User: The target is a phage tail assembly protein from Xanthomonadaceae.

Target sequence: MNRLTVEGTLKHGLTLEGQAQKDFVLREALAEDLFAAEGDASPDRPMTFRSALLARQLVSLGTYTGPFTLAMIGKLRAADITVLMNKQRELDALGEDEQPGSETA

Starting antibody Fv, numbered sequentially along each chain: VH: QVQLVQSGAEVKKPGSSVKVSCKASGGSIKKYAYHWVRQAPGQGLEWMGGIVKFFDVADYNQRFKGRVTITADESTSTAYMELSSLRSEDTAVYYCARTPTPLHGSNGFGYWGQGTLVTVSS VL: DIVMTQTPLSLSVTPGQPASISCRSSQSLLYQDRETLLHWYLQKPGQSPQLLIYFASKRFSGVPDRFSGSGSGTDFTLKISRVEAEDVGVYYCMQSVQLPFTFGQGTKLEIK

Modelled complex:
């Protein structure tokens, strides 16, 4: 509902009919996303776990609006994963500074 | 005008495999998601898995635990579902279905094949 | 897995009268604060399922306007304003918000 989002652009993206799909929207993780990501990947494998969490946080990539899965994240080039993880870190920092009352809802 | 035409009925022995085809007319399969749904006699609908060609990724219902493989061949516009290690409880009608619009993996199943009866008897 | 519960499981309706079918989910079906990924299907006797309603309330192409969908969150309703003989069959709701996609158990509609 009132979750933070950020927008970004992948370096390579995916190509559909000769057009690159690169623009994405990523939302802030909730605790339930962390719990769900543990079902997809072990937290002891940080890259895989963070990628599973990214799949839960992705709102859109180009014109594709979901659902996203860990296997789909695995199809992106490594440079694109770096872009996504930098945005994931940006959301984490924003969430620490801007969440002053969510438990009253 | 999209039509999904499935391969014919099959009778199988337990422990064997079946591969059902689903030929799509009316467009590239790369832009769409294709799903497989089964219905045992007198029972409801059960999602088995799907392939999202935009990502070239198949995902599965964990209930089938590695017995299902879903693929697609762009050159023939045909999706496939293979179910291995067949059991008598796999006796069902197997449907293929396609999303109604391109580049959406989850906006409903707008077009359905006619169904393929697979009978597993010992 | 998200559990989808339909009520009633069976419904007998006089032609021309309205019908209402309920579907409840064990979790919210709102995807990423945008669309509600709840869809309704009709399976007529001896036929493949056909899509009636997607995104909780949007009629699919070719579906008569006597069919309507409503609801949000976890509670959803399919309504038929005037039941016709061709509406006989089993109605299913389905969520596609998360894997595995799951269906309700179905509601059989019959004509009195």
């Amino acid at each position: 509902m009132n979750r933070l989002t950020v927008e970004g652009t992948l370096k390579h993206g995916l190509t559909l009919e000769g057009q690159a799909q690169k623009d994405f929207v990523l939302r802030e993780a909730l605790a339930e996303d962390l719990f769900a990501a543990e079902g997809d990947a072990s937290p002891d494998r940080p890259m895989t776990f963070r990628s599973a969490l990214l799949a839960r946080q992705l709102v859109s990539l180009g014109t594709y609006t979901g659902p996203f899965t860990l296997a789909m994240i695995g199809k992106l080039r490594a440079a694109d994963i770096t872009v996504l993880m930098n945005k994931q870190r940006e959301l984490d920092a924003l969430g620490e500074d801007e969440q002053p009352g969510s438990e009253t809802a | 005008q999209v039509q999904l035409v499935q391969s014919g009925a099959e009778v199988k022995k337990p422990g064997s495999s079946v591969k059902v085809s689903c030929k799509a007319s009316g467009g590239s399969i790369k832009k769409y998601a294709y799903h497989w749904v089964r219905q045992a006699p007198g029972q409801g609908l059960e999602w088995m898995g799907g392939i999202v060609k935009f990502f070239d990724v198949a995902d599965y219902n964990q209930r089938f635990k590695g017995r299902v493989t879903i693929t697609a061949d762009e050159s023939t516009s045909t999706a496939y579902m293979e179910l291995s290690s067949l059991r008598s409880e796999d006796t069902a009608v197997y449907y293929c279905a396609r999303t109604p619009t391109p580049l959406h993996g989850s906006n409903g199943f707008g077009y359905w094949g006619q169904g393929t009866l697979v009978t597993v008897s010992s | 897995d998200i559990v989808m519960t339909q009520t009633p499981l069976s419904l007998s309706v006089t032609p021309g009268q309205p019908a209402s079918i309920s579907c409840r989910s064990s979790q919210s079906l709102l995807y990423q604060d945008r669309e509600t990924l709840l869809h309704w299907y009709l399976q007529k006797p001896g036929q493949s399922p056909q899509l009636l309603i997607y995104f909780a309330s949007k009629r699919f192409s070719g579906v008569p306007d006597r069919f309507s969908g409503s609801g949000s969150g976890t509670d959803f309703t399919l309504k038929i304003s005037r039941v016709e003989a061709e509406d006989v069959g089993v109605y299913y709701c389905m969520q596609s918000v998360q894997l595995p996609f799951t269906f309700g158990q179905g509601t059989k509609l019959e004509i009195k």

Model: Every structure and change in binding here is computed, not measured.

User: In heavy-chain CDR-H3, H:Ser106 rests against target Pro67. Does H:Ser106Gly make the binder stick better?

Model: Yes, predicted binding improves, and this variant becomes the baseline. Glycine only grazes target Gly66 and Pro67, but H:His104 now meets target Thr65, and hydrogen bonds link the H:Gly105 backbone to target Tyr64 and H:Lys30 to the target Thr15 backbone. Glycine's flexibility may let the loop settle more closely.

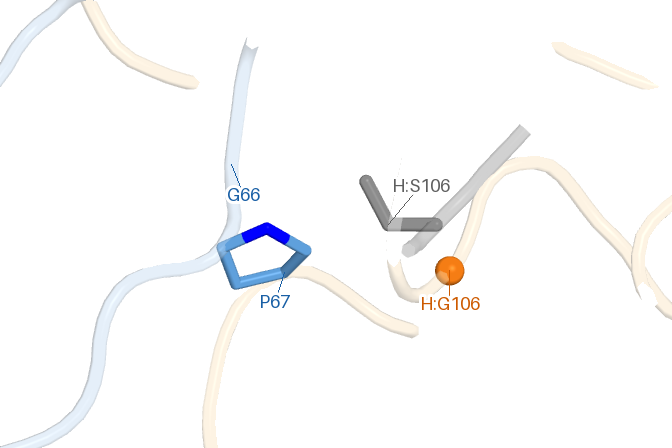
H:Ser106Gly beside target Gly66 and Pro67, with the old side chain gray, the new residue orange and target residues blue. Only one of the repeated predictions is pictured each time, with dashes for its possible hydrogen bonds; a bond that most other predictions lack is treated as absent in the text.

User: H:Gly108, in the same loop, has no stable contact with the target. Should H:Gly108Val go into affinity maturation?

Model: No, it seems to undermine modelled binding severely. Valine makes no lasting contact either, while H:Leu103 loses a backbone hydrogen bond with target Thr65 and H:Lys30 leaves target Thr15 and Leu16. The damage is probably indirect, with a branched residue distorting the loop.

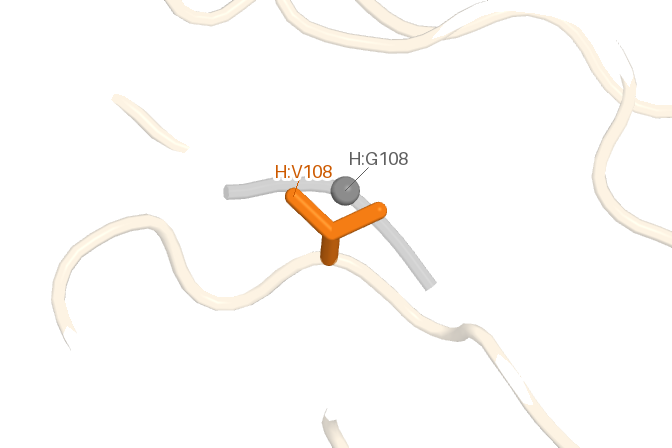
H:Gly108Val, with no target residue close enough to draw.

User: In light-chain CDR-L1, L:Gln32 touches target Arg27 and Val59, and hydrogen-bonds to Arg27 and the Arg56 and Leu58 backbones. True or false: L:Gln32Leu boosts affinity.

Model: False; predicted affinity goes down. Leucine keeps only the packing against target Arg27, and neighbouring L:Tyr31 loses contacts with target Gly66 and Phe68. A side chain that is both branched and nonpolar may sit awkwardly here.

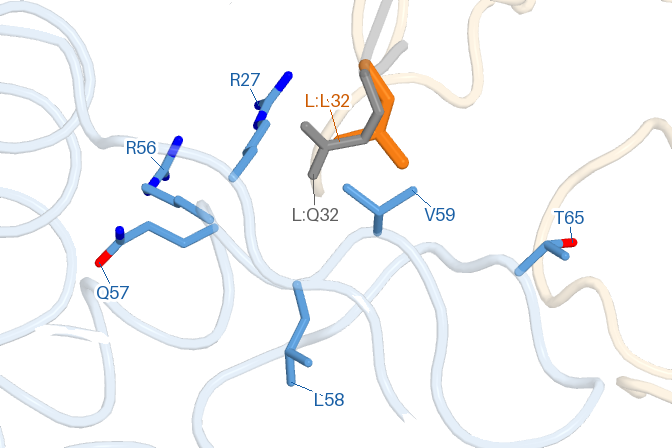
L:Gln32Leu near target Arg27, Arg56, Leu58 and Val59.

User: Nearby, L:Arg34 lies against target Val59 and hydrogen-bonds to the Val59 and Thr65 backbones. Does L:Arg34Tyr tighten binding?

Model: No, computed binding is worse. Tyrosine merely brushes those two residues, and both bonds disappear. Arginine's long reach and multiple hydrogen-bond donors likely suit these backbone carbonyls better than a rigid ring does.

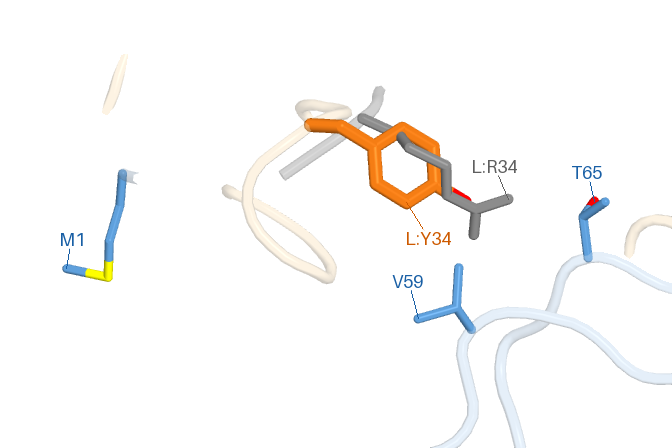
L:Arg34Tyr with target Met1, Val59 and Thr65.

User: L:Asp33, also in CDR-L1, touches target Met1 and forms a salt bridge with target Arg3. Is L:Asp33Tyr worth including?

Model: It is optional; predicted binding seems about the same, so the baseline keeps aspartate. Tyrosine lies against target Met1, Arg3 and Arg27, and this broader packing may offset the lost charge pair.

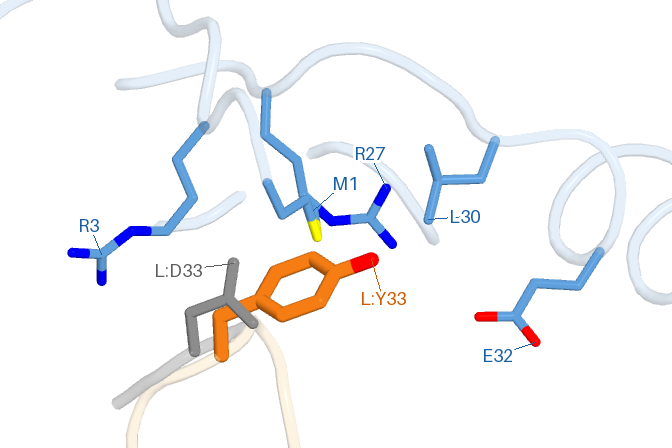
L:Asp33Tyr among target Met1, Arg3 and Arg27.

User: In CDR-H2, H:Val57 contacts the target's helical residues Ala71, Met72 and Lys75. True or false: H:Val57Ala raises affinity.

Model: True, predicted affinity goes up, and the edit joins H:Ser106Gly in the baseline. Alanine reaches the same three residues. Elsewhere, some packing is lost, but the H:Leu103 backbone gains a hydrogen bond to target Thr65 and H:His104 meets target Pro67. A methyl group probably fits more comfortably against the helix.

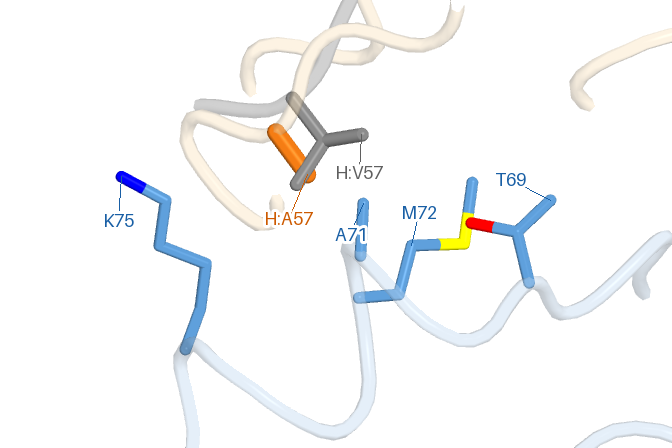
H:Val57Ala facing target Ala71, Met72 and Lys75.

User: H:Phe55, in the same loop, nestles among target Leu14, Leu61, Tyr64, Phe68 and Met72. Does H:Phe55Val improve the grip?

Model: No, modelled binding is far worse. Valine reaches only target Leu14 and Met72, and H:Val52 and H:Phe54 also lose contacts. It appears too small to fill this hydrophobic pocket.

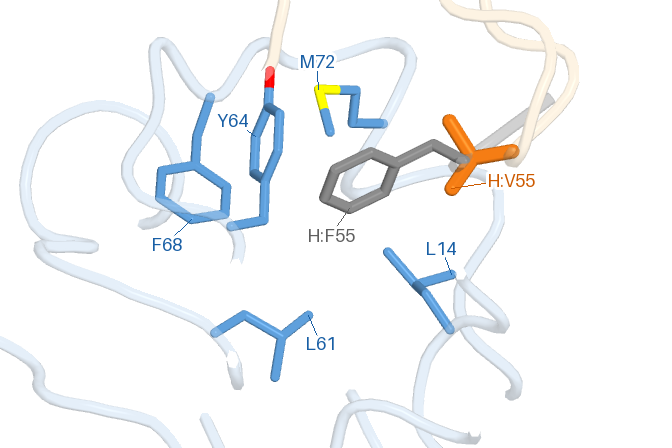
H:Phe55Val amid target Leu14, Leu61, Tyr64, Phe68 and Met72.

User: H:Ala57 now sits against target Ala71, Met72 and Lys75. Should H:Ala57Ile go forward?

Model: No, it is predicted to weaken binding sharply. Isoleucine touches the same residues, but H:Asp59 loses packing with target Thr69, as does L:Gln32 with target Val59. Since alanine outranks both valine and isoleucine, branched bulk here probably pushes the binder out of position.

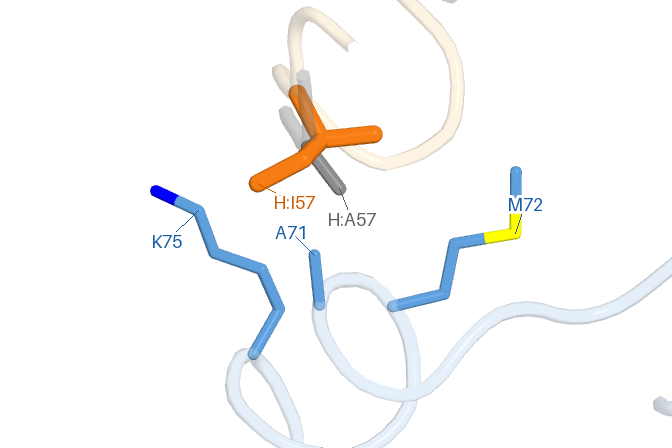
H:Ala57Ile beside target Ala71, Met72 and Lys75.

User: In CDR-H3, the H:Gly105 backbone hydrogen-bonds to target Tyr64 and Gly66. True or false: H:Gly105Met increases affinity.

Model: True, computed affinity rises, and the baseline takes this edit too. The bond to target Tyr64 goes, but the one to Gly66 stays, and both methionine and L:Leu37 now press against target Pro67. Covering that nonpolar ring plausibly outweighs the contacts lost.

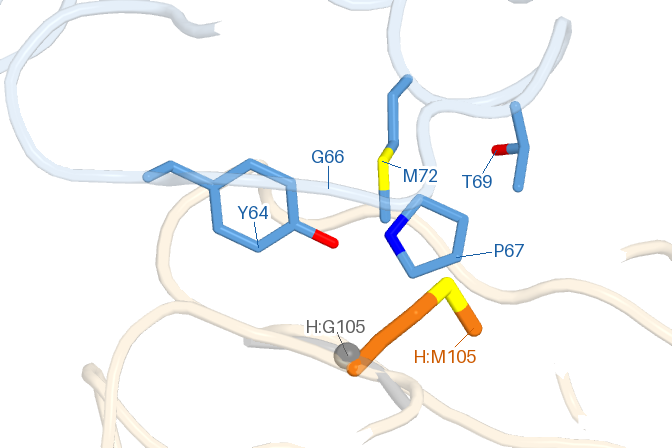
H:Gly105Met near target Tyr64, Gly66 and Pro67.

User: H:Asp56 in CDR-H2 hydrogen-bonds through its backbone to target Lys75. Does H:Asp56Trp help the binder stick?

Model: No, predicted binding weakens. Tryptophan only skims target Lys75, without the bond, and H:Lys30, H:Phe54 and H:Leu103 each lose a contact. The large ring may displace the backbone, and removing a negative charge near lysine could add to the cost.

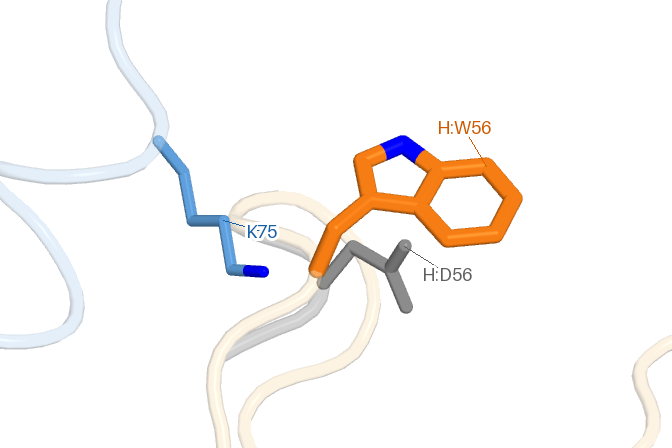
H:Asp56Trp next to target Lys75.

User: H:His104 in CDR-H3 touches target Thr65 and Gly66 and hydrogen-bonds to the latter's backbone. Does H:His104Tyr belong in the maturation round?

Model: No, it seems to reduce modelled binding. Tyrosine extends the packing to target Pro67 but drops the hydrogen bond, and L:Arg34 loses its bond to target Val59. Histidine's compact ring probably places a donor where the longer tyrosine cannot.

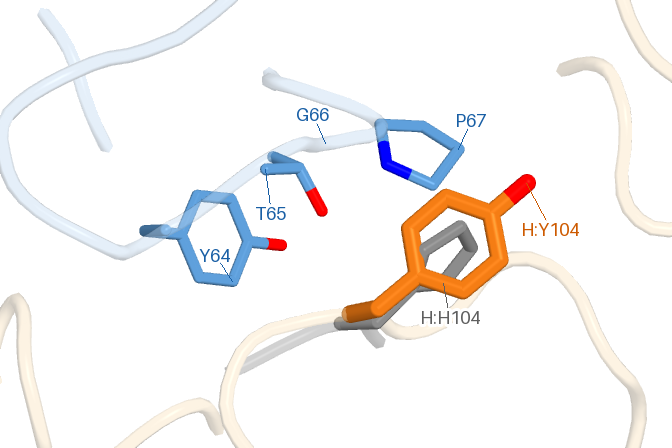
H:His104Tyr along target Tyr64, Thr65, Gly66 and Pro67.

User: L:Gln32 still lies against target Arg27 and bonds to it and to the Arg56 and Leu58 backbones. True or false: L:Gln32Asn boosts affinity.

Model: False; predicted affinity stays level, and glutamine remains. The shorter amide retains only the hydrogen bond to target Arg27. Bonds along target Tyr64 to Gly66 rearrange, with both gains and losses, so glutamine's bonds to the target backbone look dispensable.

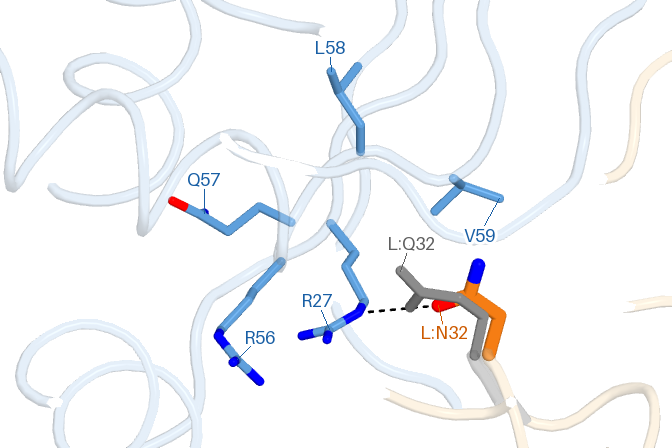
L:Gln32Asn with target Arg27, Arg56 and Leu58.

User: H:Val52 in CDR-H2 now touches only target Met72. Does H:Val52Leu strengthen binding?

Model: No, computed binding gets worse. Leucine adds target Tyr64, but H:Phe54 loses that same partner and H:Leu103 leaves target Thr63. The longer side chain may gain its contact by crowding its neighbours.

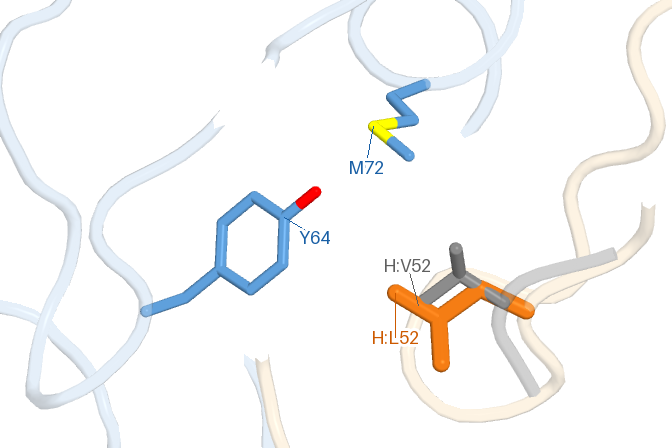
H:Val52Leu beside target Tyr64 and Met72.

User: Given L:Gln32's hydrogen bonds to target Arg27, Arg56 and Leu58, should L:Gln32Met be included?

Model: It is optional; modelled binding hardly moves, and the baseline stands. Methionine lies against target Arg27 and Val59 without those bonds, and L:Asp33 loses its salt bridge to target Arg3. Flexible packing may compensate, which suggests that leucine's setback here owes more to shape than to missing hydrogen bonds.

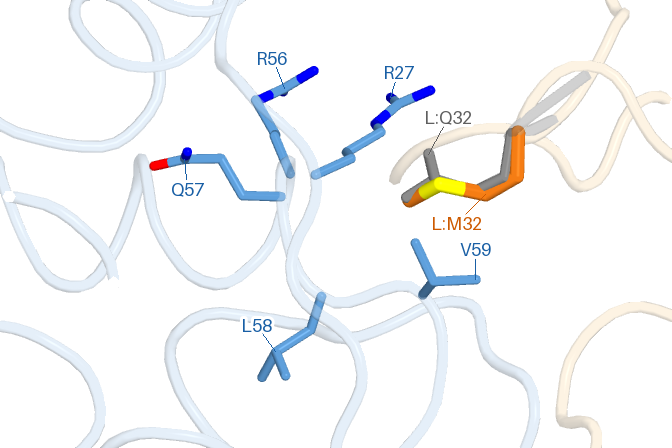
L:Gln32Met near target Arg27, Arg56, Leu58 and Val59.

User: L:Leu99 in CDR-L3 rests on target Thr69. True or false: L:Leu99His improves affinity.

Model: False; predicted affinity falls. Histidine still touches target Thr69, and H:Met105 even gains contact with target Met72, so the contacts do not explain the drop.

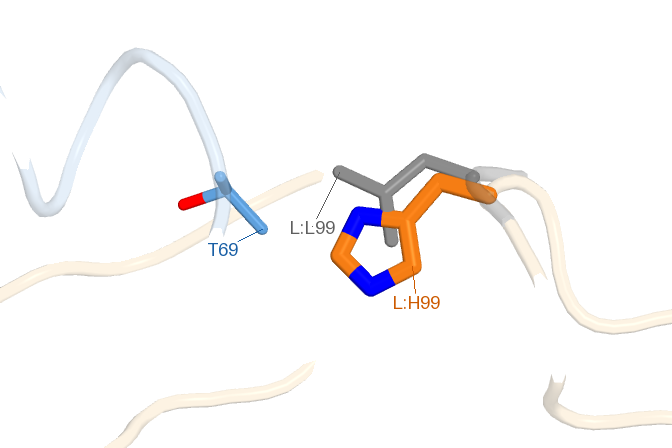
L:Leu99His next to target Thr69.

User: H:Phe55 still occupies the pocket of target Leu14, Leu61, Tyr64, Phe68 and Met72. Does H:Phe55Tyr make the binder hold better?

Model: No, predicted binding is much worse. Tyrosine picks up target Leu16 but loses Leu61 and Phe68, while H:Lys30 and H:Phe54 also shed contacts. Burying a hydroxyl among nonpolar side chains is costly, which likely shifts the ring out of place.

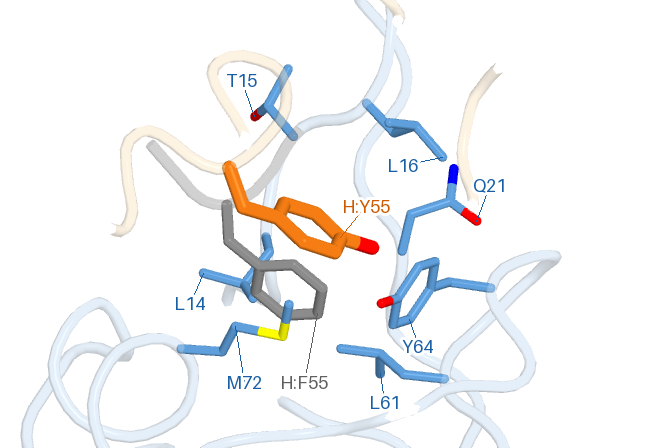
H:Phe55Tyr among target Leu14, Leu16, Leu61, Tyr64 and Met72.

User: H:Met105 covers target Pro67 and shares a backbone hydrogen bond with target Gly66. Should H:Met105Tyr advance?

Model: No, it is expected to undermine binding. Tyrosine trades both interactions for packing against target Thr69 and Met72. The stiff ring apparently cannot follow this target loop as methionine does.

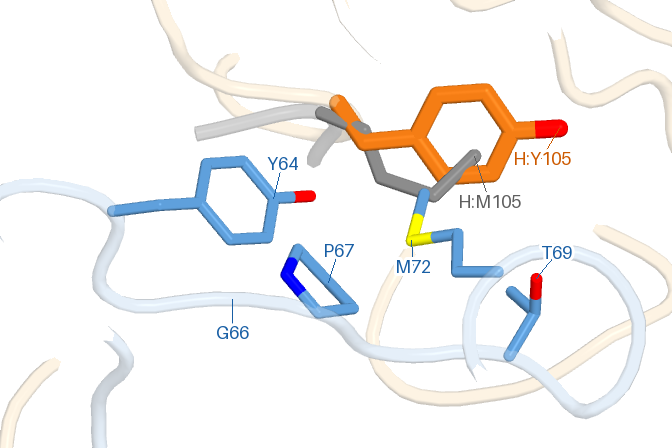
H:Met105Tyr with target Gly66, Pro67, Thr69 and Met72.

User: Which variant ranks highest overall?

Model: H:Val57Ala/H:Gly105Met/H:Ser106Gly, which is predicted to bind far better than the start and has a confidently modelled interface.

Its sequence: VH: QVQLVQSGAEVKKPGSSVKVSCKASGGSIKKYAYHWVRQAPGQGLEWMGGIVKFFDAADYNQRFKGRVTITADESTSTAYMELSSLRSEDTAVYYCARTPTPLHMGNGFGYWGQGTLVTVSS VL: DIVMTQTPLSLSVTPGQPASISCRSSQSLLYQDRETLLHWYLQKPGQSPQLLIYFASKRFSGVPDRFSGSGSGTDFTLKISRVEAEDVGVYYCMQSVQLPFTFGQGTKLEIK

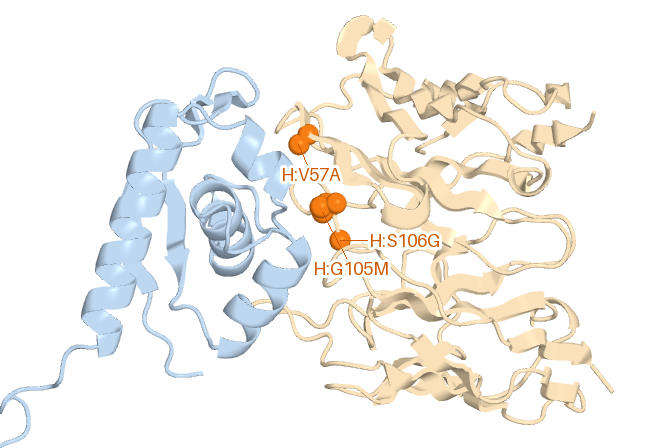
The final complex, with the target pale blue, the binder pale orange and side chains that differ from the start as orange spheres.

User: What does this target want from a binder?

Model: The predictions favor a hydrophobic anchor in CDR-H2: H:Phe55 in the pocket of target Leu14, Leu61, Tyr64, Phe68 and Met72, with H:Phe54 alongside. Around it they prefer compact residues, namely H:Val52, H:Asp56 and, against the target helix, H:Ala57.

Along target Tyr64 to Pro67, they favor a CDR-H3 that bonds to the backbone through H:Leu103, H:His104 and H:Met105, with flexible methionine covering the proline and H:Gly106 and H:Gly108 probably permitting the fit. In the light chain, they favor L:Arg34 as a long hydrogen-bond donor and nonpolar L:Leu99 against target Thr69. There is more freedom at L:Gln32, which tolerates asparagine or methionine though not leucine, and at L:Asp33, which tolerates tyrosine.

The largest predicted penalties come from shrinking H:Phe55 or giving it a hydroxyl, and from branched bulk at H:Ala57 or H:Gly108. Large aromatic replacements are also disfavored at H:Asp56, H:His104, H:Met105 and L:Arg34, where each costs a hydrogen bond to the target.